# Fitting an antibody to an XRE-family regulator

A cysteine sat in the middle of our site, near the end of a helix, with charged residues on one side and a short loop on the other. The target was an XRE-family transcriptional regulator from Oceanospirillales, possibly just one domain of it, and the binder was an antibody Fv. Nobody measured binding here: every structure and outcome was a computer prediction.

The target: MDSLSKRFGRRVKEVRCSLNITQEQLADMADIDRGHMGHIERGTKCPSLNKVEQIAKALNVQEHMLMRD

The starting antibody: VH: QVQLPESGPRLVKPSETLSLTCSVSGESVSNSDYQWTWIRQHPGKGLEWIGNILSSGITYYSPSLKTRLTISIDTSKNQFYLRLNSATAADTAVYYCARNPLFSDDPDNPLNGMDVWGQGTTVTVSS VL: DIVMTQSPLSLPVTPGEPASISCRSSQSVLSSDGRNFLDWYLQKPGQSPQLLIYLASNRFSGVPDRFSGSGSGTYFTLKISRVEAEDVGVYYCMQNLQLPYTFGQGTKVEIK

Backbone model:
């Protein structure tokens, strides 16, 4: 069973890759530090609710879609 | 070996819903390295992309079909589905499902394209 | 939508001779990371399409080395160095840089 942080990070990577967006491009679009974005995608840091909202907005998806199994 | 057989009714009456299933074996539809694709080919013509679905359930649809189209996924059955409402004769085609590797950040091991295809299923929309 | 235009649409060939197919896109398919999102597929008679070349120039696993792809931006070429009888079918280019994904019209390669 993956933690919520790992699940979120995996879904973020999945969606941005489906859009042909690099991790650096997503970090810029979401106004998030590139190193922090890397930790979020690997699930090694838990993003704040504000970070979740920024990423979802950048990817043009609803937040709950990034938290699914 | 990964296989993606399509199945569903071969004859659909106009105004009814065209429904197809892609059954995936040898690979999990929940594998986040891939997205899953429907493509069709009209008689004697070229290929047309219909849509993609991610294991998360997020979908992308061809604009020309979007208002009639639903693609869904069932990870427990290892299947994904196509529903096209209000079928017309223009929807007569061979329908393919395909596996599509997602973009990789690793420039030394790039992947792209529909690398596994189903055998195709012919759907005729006729009275 | 990015329009993909192939030339020629019909290509009669003699086995052992080279063949060349071009594909032009209405917009660049070159990503900011330097990748060209342009694939080539072959549909042999009675079969599903199969991937030949991905990202303009990479041969897919199991594809013979007589197939090569080149080009960048808006113009791409698929070459077959020595055509074999098993190479007949319809060749499609496709872009997947942007949604919707779009295919060329196809080039029918046949033995003359």
């Amino acid at each position: 069973m993956d933690s919520l942080s790992k699940r979120f990070g995996r879904r973020v990577k999945e969606v941005r890759c489906s859009l042909n967006i690099t991790q650096e491009q997503l970090a810029d679009m979401a106004d998030i530090d590139r190193g922090h974005m890397g930790h979020i995608e690997r699930g090694t840091k838990c993003p704040s609710l504000n970070k979740v909202e920024q990423i979802a907005k950048a990817l043009n998806v609803q937040e709950h879609m990034l938290m699914r199994d | 070996q990964v296989q993606l057989p399509e199945s569903g009714p071969r004859l659909v009456k106009p105004s009814e819903t065209l429904s197809l299933t892609c059954s995936v074996s040898g690979e999990s539809v929940s594998n986040s390295d891939y997205q899953w694709t429907w493509i069709r080919q009209h008689p004697g013509k070229g290929l047309e992309w219909i849509g993609n679905i991610l294991s998360s359930g997020i979908t992308y649809y061809s604009p020309s079909l979007k208002t009639r189209l639903t693609i869904s996924i069932d990870t427990s059955k290892n299947q994904f589905y196509l529903r096209l409402n209000s079928a017309t004769a223009a929807d007569t085609a061979v329908y393919y499902c395909a596996r599509n590797p997602l973009f990789s950040d690793d420039p030394d091991n790039p992947l792209n394209g529909m690398d596994v295809w189903g055998q195709g299923t012919t759907v005729t929309v006729s009275s | 939508d990015i329009v993909m235009t192939q030339s020629p649409l019909s290509l009669p060939v003699t086995p052992g001779e080279p063949a060349s197919i071009s594909c032009r896109s209405s917009q660049s398919v070159l990503s900011s990371d330097g990748r060209n999102f342009l694939d080539w597929y072959l549909q042999k008679p009675g079969q599903s399409p199969q991937l030949l070349i991905y990202l303009a120039s990479n041969r897919f696993s199991g594809v013979p080395d007589r197939f090569s792809g080149s080009g960048s931006g808006t113009y791409f070429t698929l070459k077959i160095s020595r055509v074999e009888a098993e190479d007949v079918g319809v060749y499609y280019c496709m872009q997947n840089l942007q949604l919707p994904y779009t295919f060329g019209q196809g080039t029918k390669v046949e033995i003359k």

I'll prefix heavy-chain residues with H: and light-chain residues with L:, leaving target residues bare. Numbering runs sequentially along each chain and follows no antibody scheme.

At the outset, CDR-H2 lay against R11, E14, V15, S18 and L19, reaching across to M65 and R68. CDR-H3 covered our cysteine, C17, along with R16 and the loop from N20 to T22. The light chain met that loop and Q25. Each variant was made from, and compared with, the best design so far, which I'll call the reference.

## 1. L:Y101F

Under L:Y101F, predicted affinity for the target held steady. This CDR-L3 tyrosine only grazed S18, and phenylalanine did the same. Elsewhere, H:Q35 gained a hydrogen bond to the S18 backbone and H:I58 reached V15, without evident benefit. The hydroxyl seemed dispensable, and the starting design remained the reference.

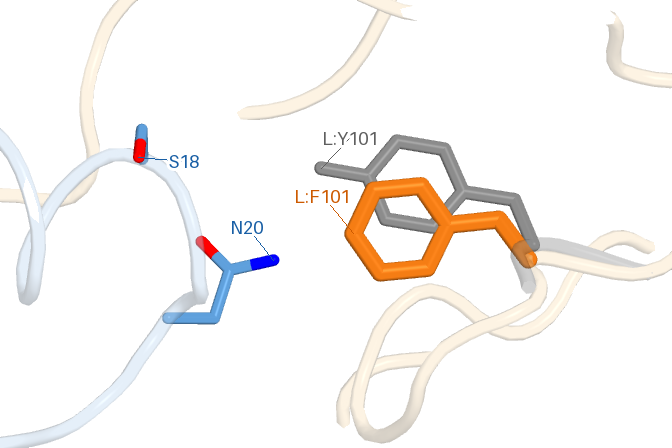
L:Y101F near target S18 and N20, with the old binder laid onto the new pose, the old side chain gray, the new one orange and target residues blue. Each close-up shows one of several predicted models, with close polar atoms joined by dashes; a bond that most other predictions lack is treated as absent in the text.

## 2. H:L54V

With H:L54V, the modelled interface became neither stronger nor weaker. This CDR-H2 leucine rested against E14, V15 and S18, while the shorter valine reached only E14. H:I58 and H:Y60 took up contact with V15, and H:Y60 traded its hydrogen bond to S18 for one to the L59 backbone. The neighbours may have made up the shortfall. Leucine stayed.

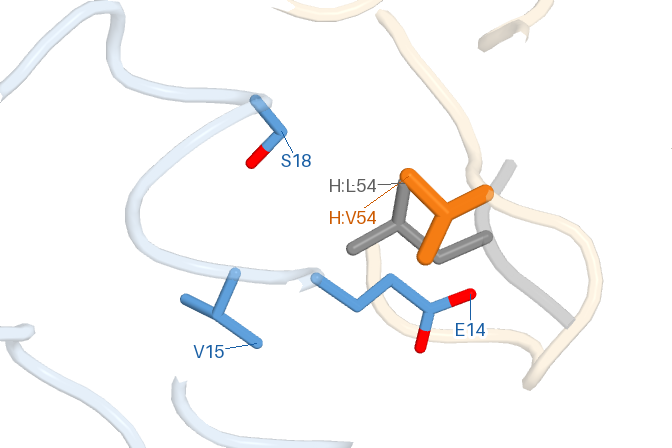
H:L54V beside target E14, V15 and S18.

## 3. L:L99Q

The predicted effect of L:L99Q was stronger binding. The leucine, in CDR-L3, had no consistent contact with the target. Glutamine brushed S18, and nearby L:L97 gained a backbone hydrogen bond to N20. A polar side chain may have suited this polar edge of the site, helping the loop settle against N20. This variant became the reference.

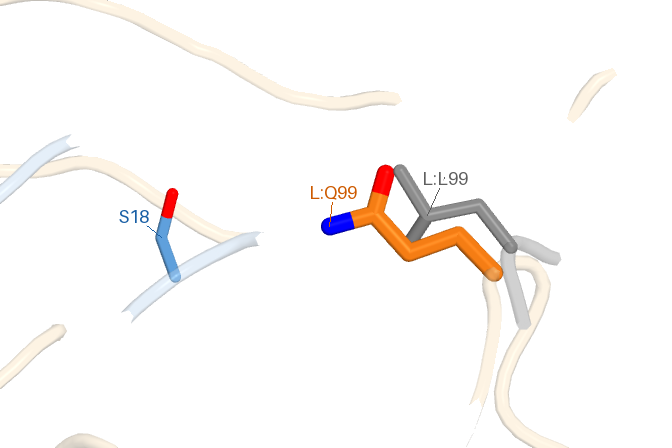
L:L99Q with target S18.

## 4. L:N96H

L:N96H was predicted to leave the antibody better able to bind. Asparagine at this CDR-L3 position hydrogen-bonded to N20 through its backbone, and so did histidine, so the contacts did not explain the gain. Perhaps the ring supported the loop from within the antibody. The substitution was carried forward alongside L:L99Q.

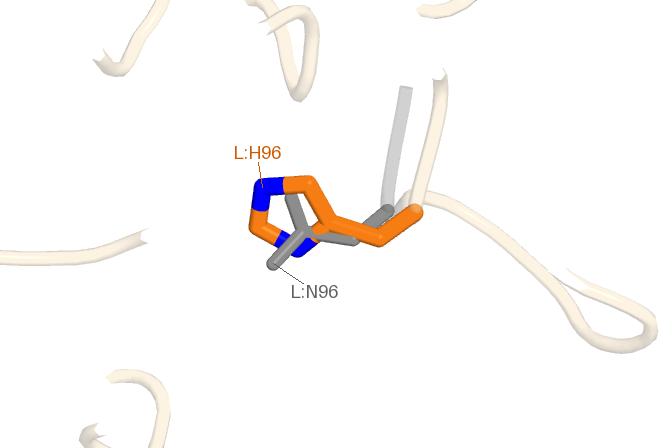
L:N96H, with no target residue close enough to be drawn.

## 5. H:L54K

The computed affinity of H:L54K was far lower than that of the reference. The variant could not be placed reliably on the target, so I have no new contacts to describe. You might expect lysine to pair with E14, but the leucine also covered V15 and S18. Burying a charge there would plausibly be costly. Leucine was retained.

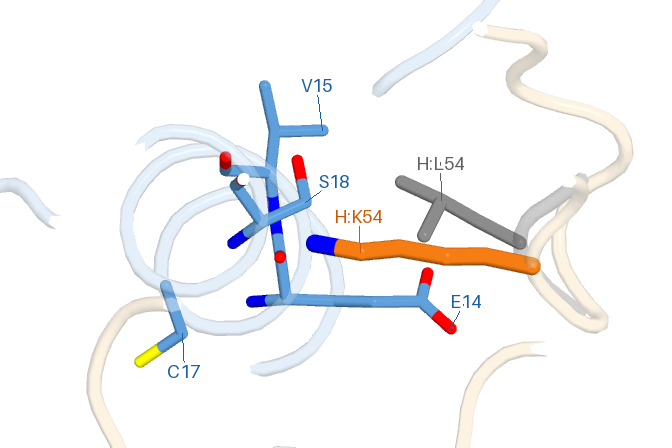
H:L54K laid onto the earlier design's pose, with target E14, V15, C17 and S18.

## 6. H:L54I

Under H:L54I, predicted affinity went down. Isoleucine held on to E14 and V15 but lost S18, which H:Y60 now touched and hydrogen-bonded. H:S56 also lost its hydrogen bond to E14. Valine had been tolerated in the starting design, though it too was beta-branched and missed S18, so neither feature alone explained the drop. Isoleucine's particular shape may have fitted poorly, and it was set aside.

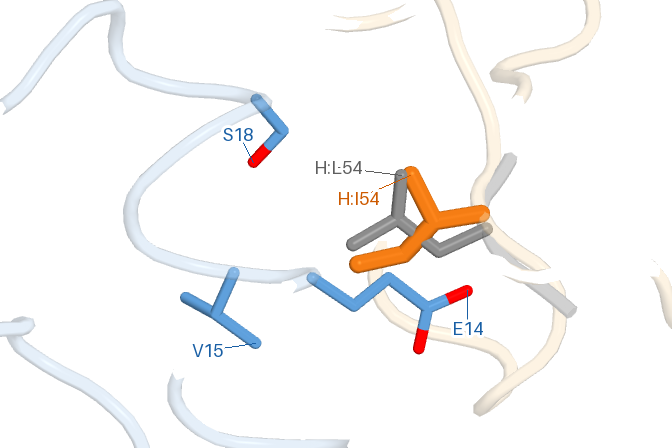
H:L54I against target E14, V15 and S18.

## 7. H:D105E

With H:D105E, the predicted interface was about as strong as before. This CDR-H3 aspartate formed a salt bridge with R16, while sitting close to the like charge of E41. Glutamate preserved the bridge, no longer crowded E41, touched T22 and hydrogen-bonded to the Q23 backbone. Those extras bought nothing clear, which suggested that either acid would serve. Aspartate stayed.

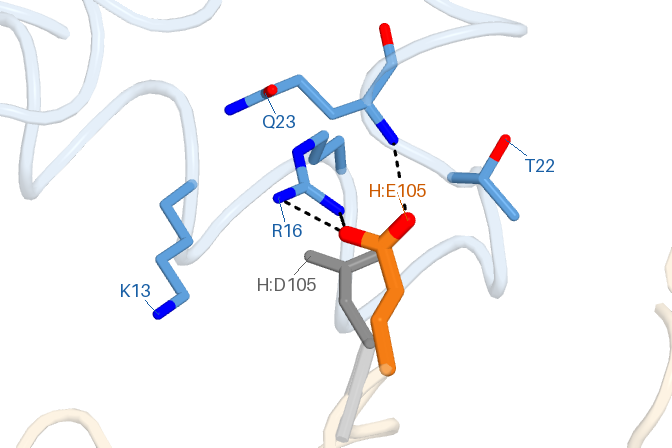
H:D105E among target K13, R16, T22 and Q23.

## 8. H:L102I

The expected effect of H:L102I was much weaker binding. Both isomers, in CDR-H3, lay against E14, C17 and S18. The differences were elsewhere: H:S32 let go of R10, H:S56 lost its hydrogen bond to E14, and H:Y60 gained one to S18. Moving the branch closer to the backbone may have shifted how the heavy chain sat on the helix. The reference kept leucine.

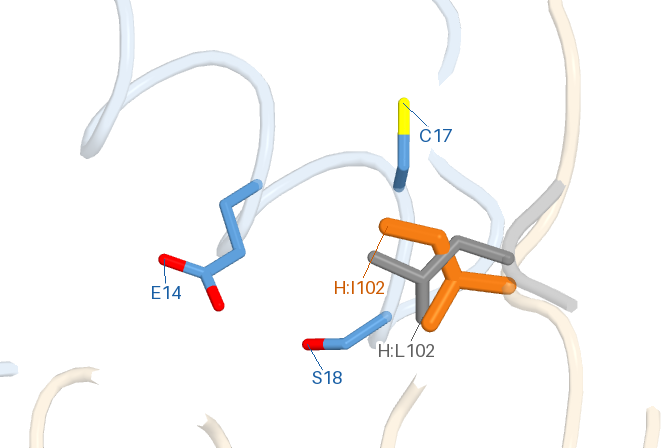
H:L102I facing target E14, C17 and S18.

## 9. L:Y101H

L:Y101H was predicted to leave the antibody less able to bind. Histidine gave up tyrosine's faint contact with S18. The hydrogen bonds from L:L97 to N20 and from H:S56 to E14 went too, although H:Y60 engaged S18. Since phenylalanine had been acceptable, the smaller, more polar ring may have supported the surrounding loops less well. It was not adopted.

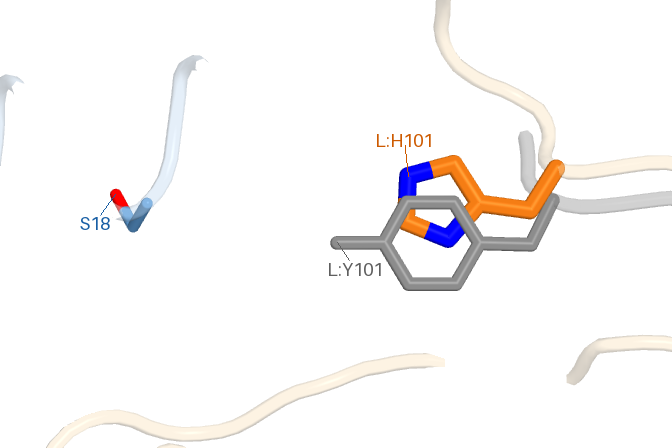
L:Y101H near target S18.

## 10. H:L102P

Compared with the reference, H:L102P had lower modelled affinity. Proline made no lasting contact where leucine had covered E14, C17 and S18. H:Q35 and H:Y60 gained hydrogen bonds at S18, but H:S32 lost R10, H:S55 lost its bond to R11, and L:L97 lost its bond to N20. Notice that isoleucine had fared worse while keeping the local contacts, so leucine's shape probably mattered beyond simple coverage. Leucine stayed.

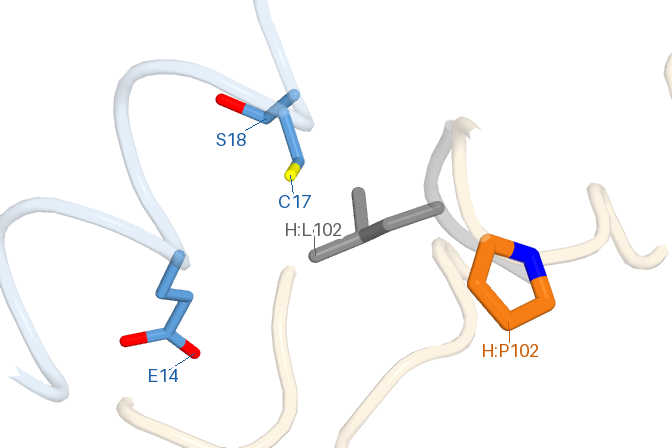
H:L102P with target E14, C17 and S18.

## 11. H:S56H

Under H:S56H, computed affinity fell. This CDR-H2 serine touched R11, hydrogen-bonded to E14 and made a backbone hydrogen bond to R68. Histidine kept all of that and also leaned against E14. Its neighbours paid, however: H:L54 lost E14, H:S32 lost R10, and H:S55 lost its bond to R11. The rigid ring may have crowded them out, and the reference was unchanged.

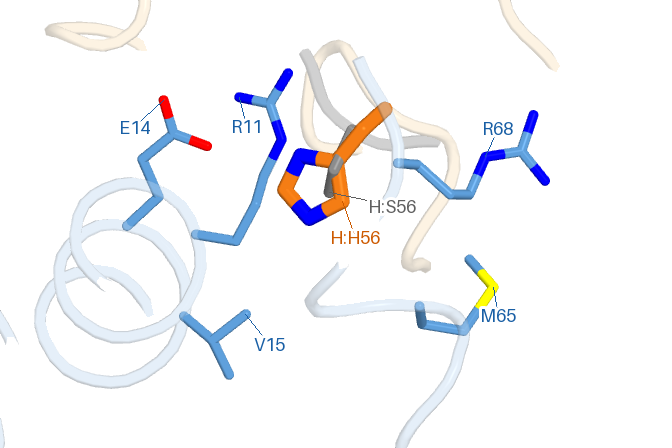
H:S56H among target R11, E14, V15, M65 and R68.

## 12. H:D105Y

With H:D105Y, the modelled interface became weaker. Tyrosine gave up the R16 salt bridge and found no stable contact in return. Nearby H:F103 came away from C17 and N20, and H:S56 lost its hydrogen bond to E14. Removing the charge ended the like-charge pairing with E41, but the bridge was apparently worth more. Tyrosine was rejected.

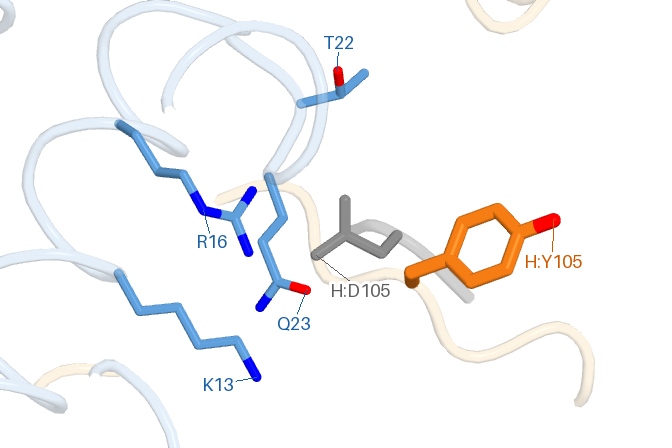
H:D105Y near target K13, R16, T22 and Q23.

## 13. H:D105L

The predicted effect of H:D105L was weaker binding. Leucine touched T22 but could not pair with R16, and the hydrogen bond from H:S56 to E14 disappeared again. Glutamate had also touched T22, while keeping the bridge, and had held its ground. Taken together, the substitutions here pointed to negative charge as the requirement. Aspartate remained.

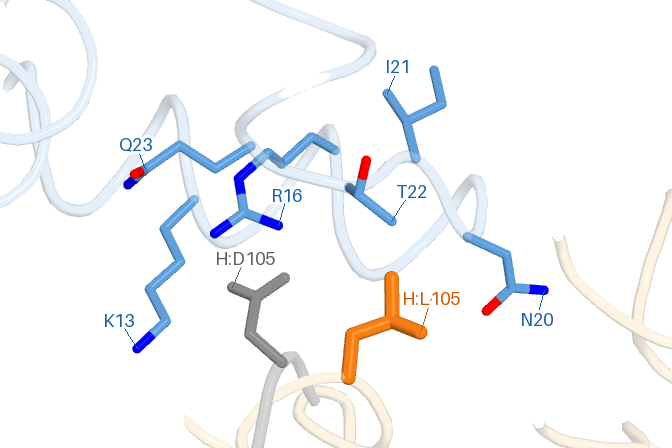
H:D105L with target K13, R16, N20, I21, T22 and Q23.

## 14. L:Y101I

L:Y101I was expected to leave the antibody less able to bind. Like histidine, isoleucine lost the light touch on S18 while H:Y60 engaged that serine. Being hydrophobic was seemingly not enough. Only phenylalanine had matched tyrosine, so I would infer a structural role for a six-membered aromatic ring. Tyrosine stayed.

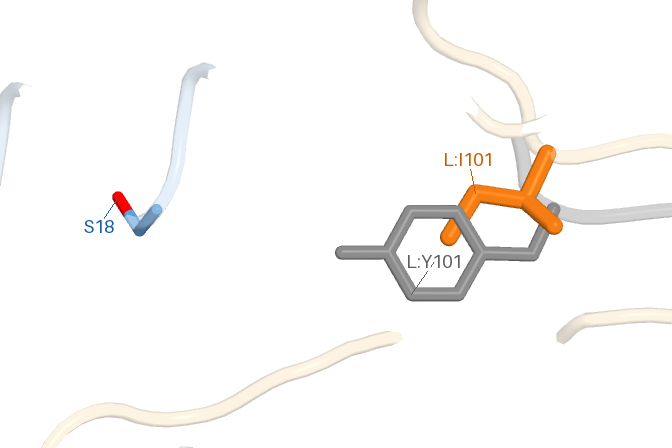
L:Y101I beside target S18.

## 15. H:F103M

The predicted affinity of H:F103M was higher than that of the reference. This CDR-H3 phenylalanine lay across C17, N20, I21 and T22, and methionine met the same residues. The contacts therefore left the gain unexplained, though a flexible, nonpolar chain might follow the junction of helix and loop better than a flat ring. This variant became the reference.

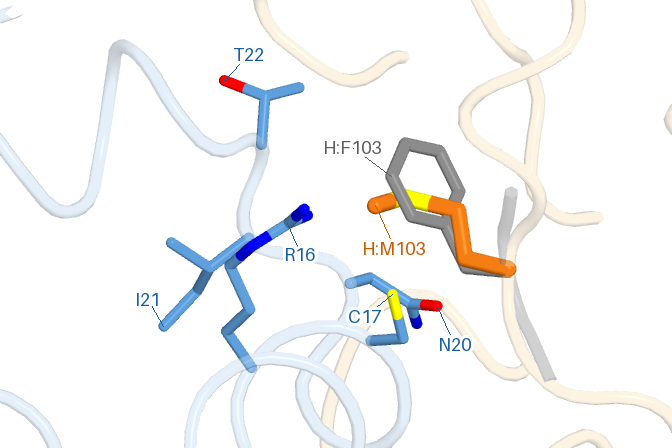
H:F103M against target R16, C17, N20, I21 and T22.

## 16. H:S56M

Under H:S56M, modelled affinity went up. Methionine gave up serine's hydrogen bond to E14 and the backbone bond to R68, and H:S55 lost its bond to R11. In exchange, it stretched along R11, E14 and V15. Arginine and glutamate have nonpolar stems, and together with valine they plausibly offered a surface that suited flexible methionine better than histidine's ring. The substitution was carried forward.

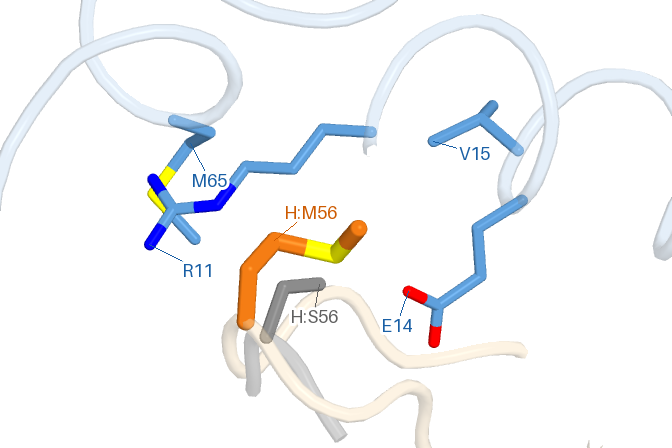
H:S56M with target R11, E14, V15 and M65.

## 17. H:Q35V

With H:Q35V, the predicted interface became weaker. Glutamine and valine alike only skimmed S18 from CDR-H1. L:Y101 gained a hydrogen bond to the S18 backbone, but H:M103 lost its hold on C17, N20 and I21. Glutamine may therefore have been helping to position CDR-H3, and it was retained.

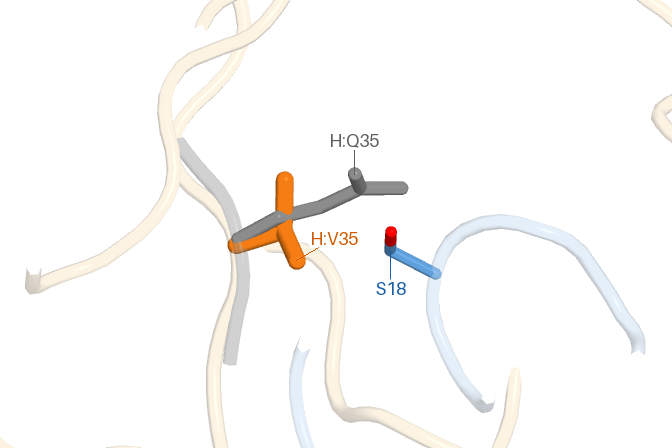
H:Q35V near target S18.

## 18. H:I58Y

The computed effect of H:I58Y was weaker binding. This CDR-H2 isoleucine rested against V61 and M65. Tyrosine kept both and added a hydrogen bond to the N60 backbone, while H:Y60 engaged S18. But H:M56 lost V15, so the larger ring may have disturbed its neighbour's nonpolar fit. Isoleucine stayed.

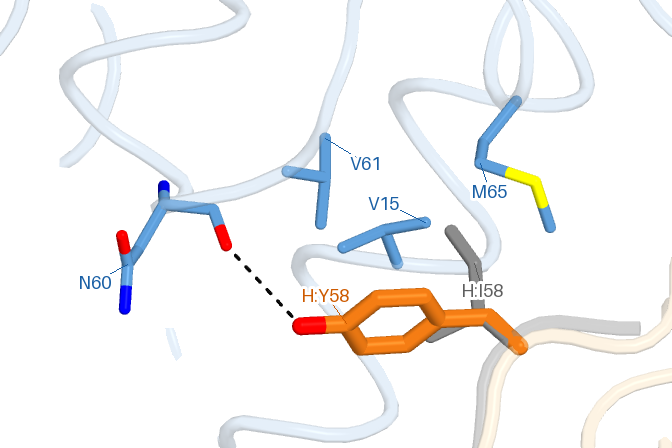
H:I58Y among target V15, N60, V61 and M65.

## What the target wanted

The best design was the variant from step 16, carrying H:S56M/H:F103M/L:N96H/L:L99Q. It was predicted to bind far better than the starting antibody, with a confidently modelled interface.

Its sequence: VH: QVQLPESGPRLVKPSETLSLTCSVSGESVSNSDYQWTWIRQHPGKGLEWIGNILSMGITYYSPSLKTRLTISIDTSKNQFYLRLNSATAADTAVYYCARNPLMSDDPDNPLNGMDVWGQGTTVTVSS VL: DIVMTQSPLSLPVTPGEPASISCRSSQSVLSSDGRNFLDWYLQKPGQSPQLLIYLASNRFSGVPDRFSGSGSGTYFTLKISRVEAEDVGVYYCMQHLQQPYTFGQGTKVEIK

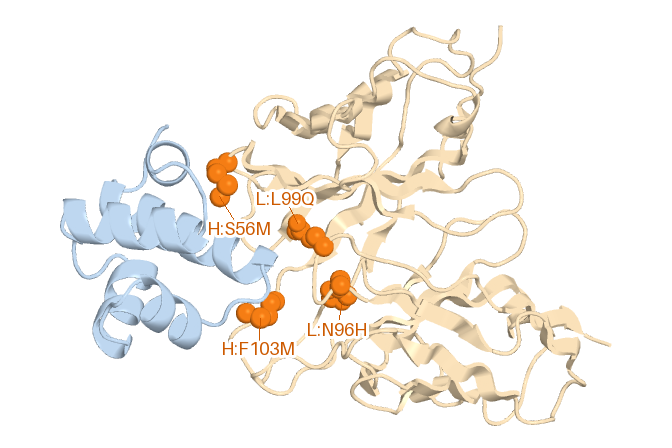
The whole final complex, with the target pale blue, the antibody pale orange and the side chains that differ from the start as orange spheres.

Along the helix, the predictions favored nonpolar side chains of the right shape: leucine at H:102 over E14, C17 and S18, leucine or perhaps valine at H:54, and methionine at H:56 along R11, E14 and V15. Beside them, isoleucine suited H:58 against V61 and M65. H:S55 hydrogen-bonded to E14, H:S32 touched R10 and E14, and H:Y60 covered L19, though none of these was varied.

Toward the loop, they favored methionine at H:103 over C17, N20 and I21, and an acid at H:105 facing R16. The light chain held N20 through the backbones of L:H96 and L:L97, with L:F37 alongside, L:D33 at T22 and L:S32 at Q25. Among side chains with little direct contact, the preferences were histidine at L:96, glutamine at L:99 and H:35, and tyrosine or phenylalanine at L:101.

Above all, the predictions argued against lysine at H:54 and isoleucine at H:102. They also disfavored isoleucine at H:54, proline at H:102, the rings tried at H:56 and H:58, and removing the charge at H:105. An extra hydrogen bond was no guarantee of stronger predicted binding, and the favored side chains generally fitted their own patch while leaving their neighbours' packing intact.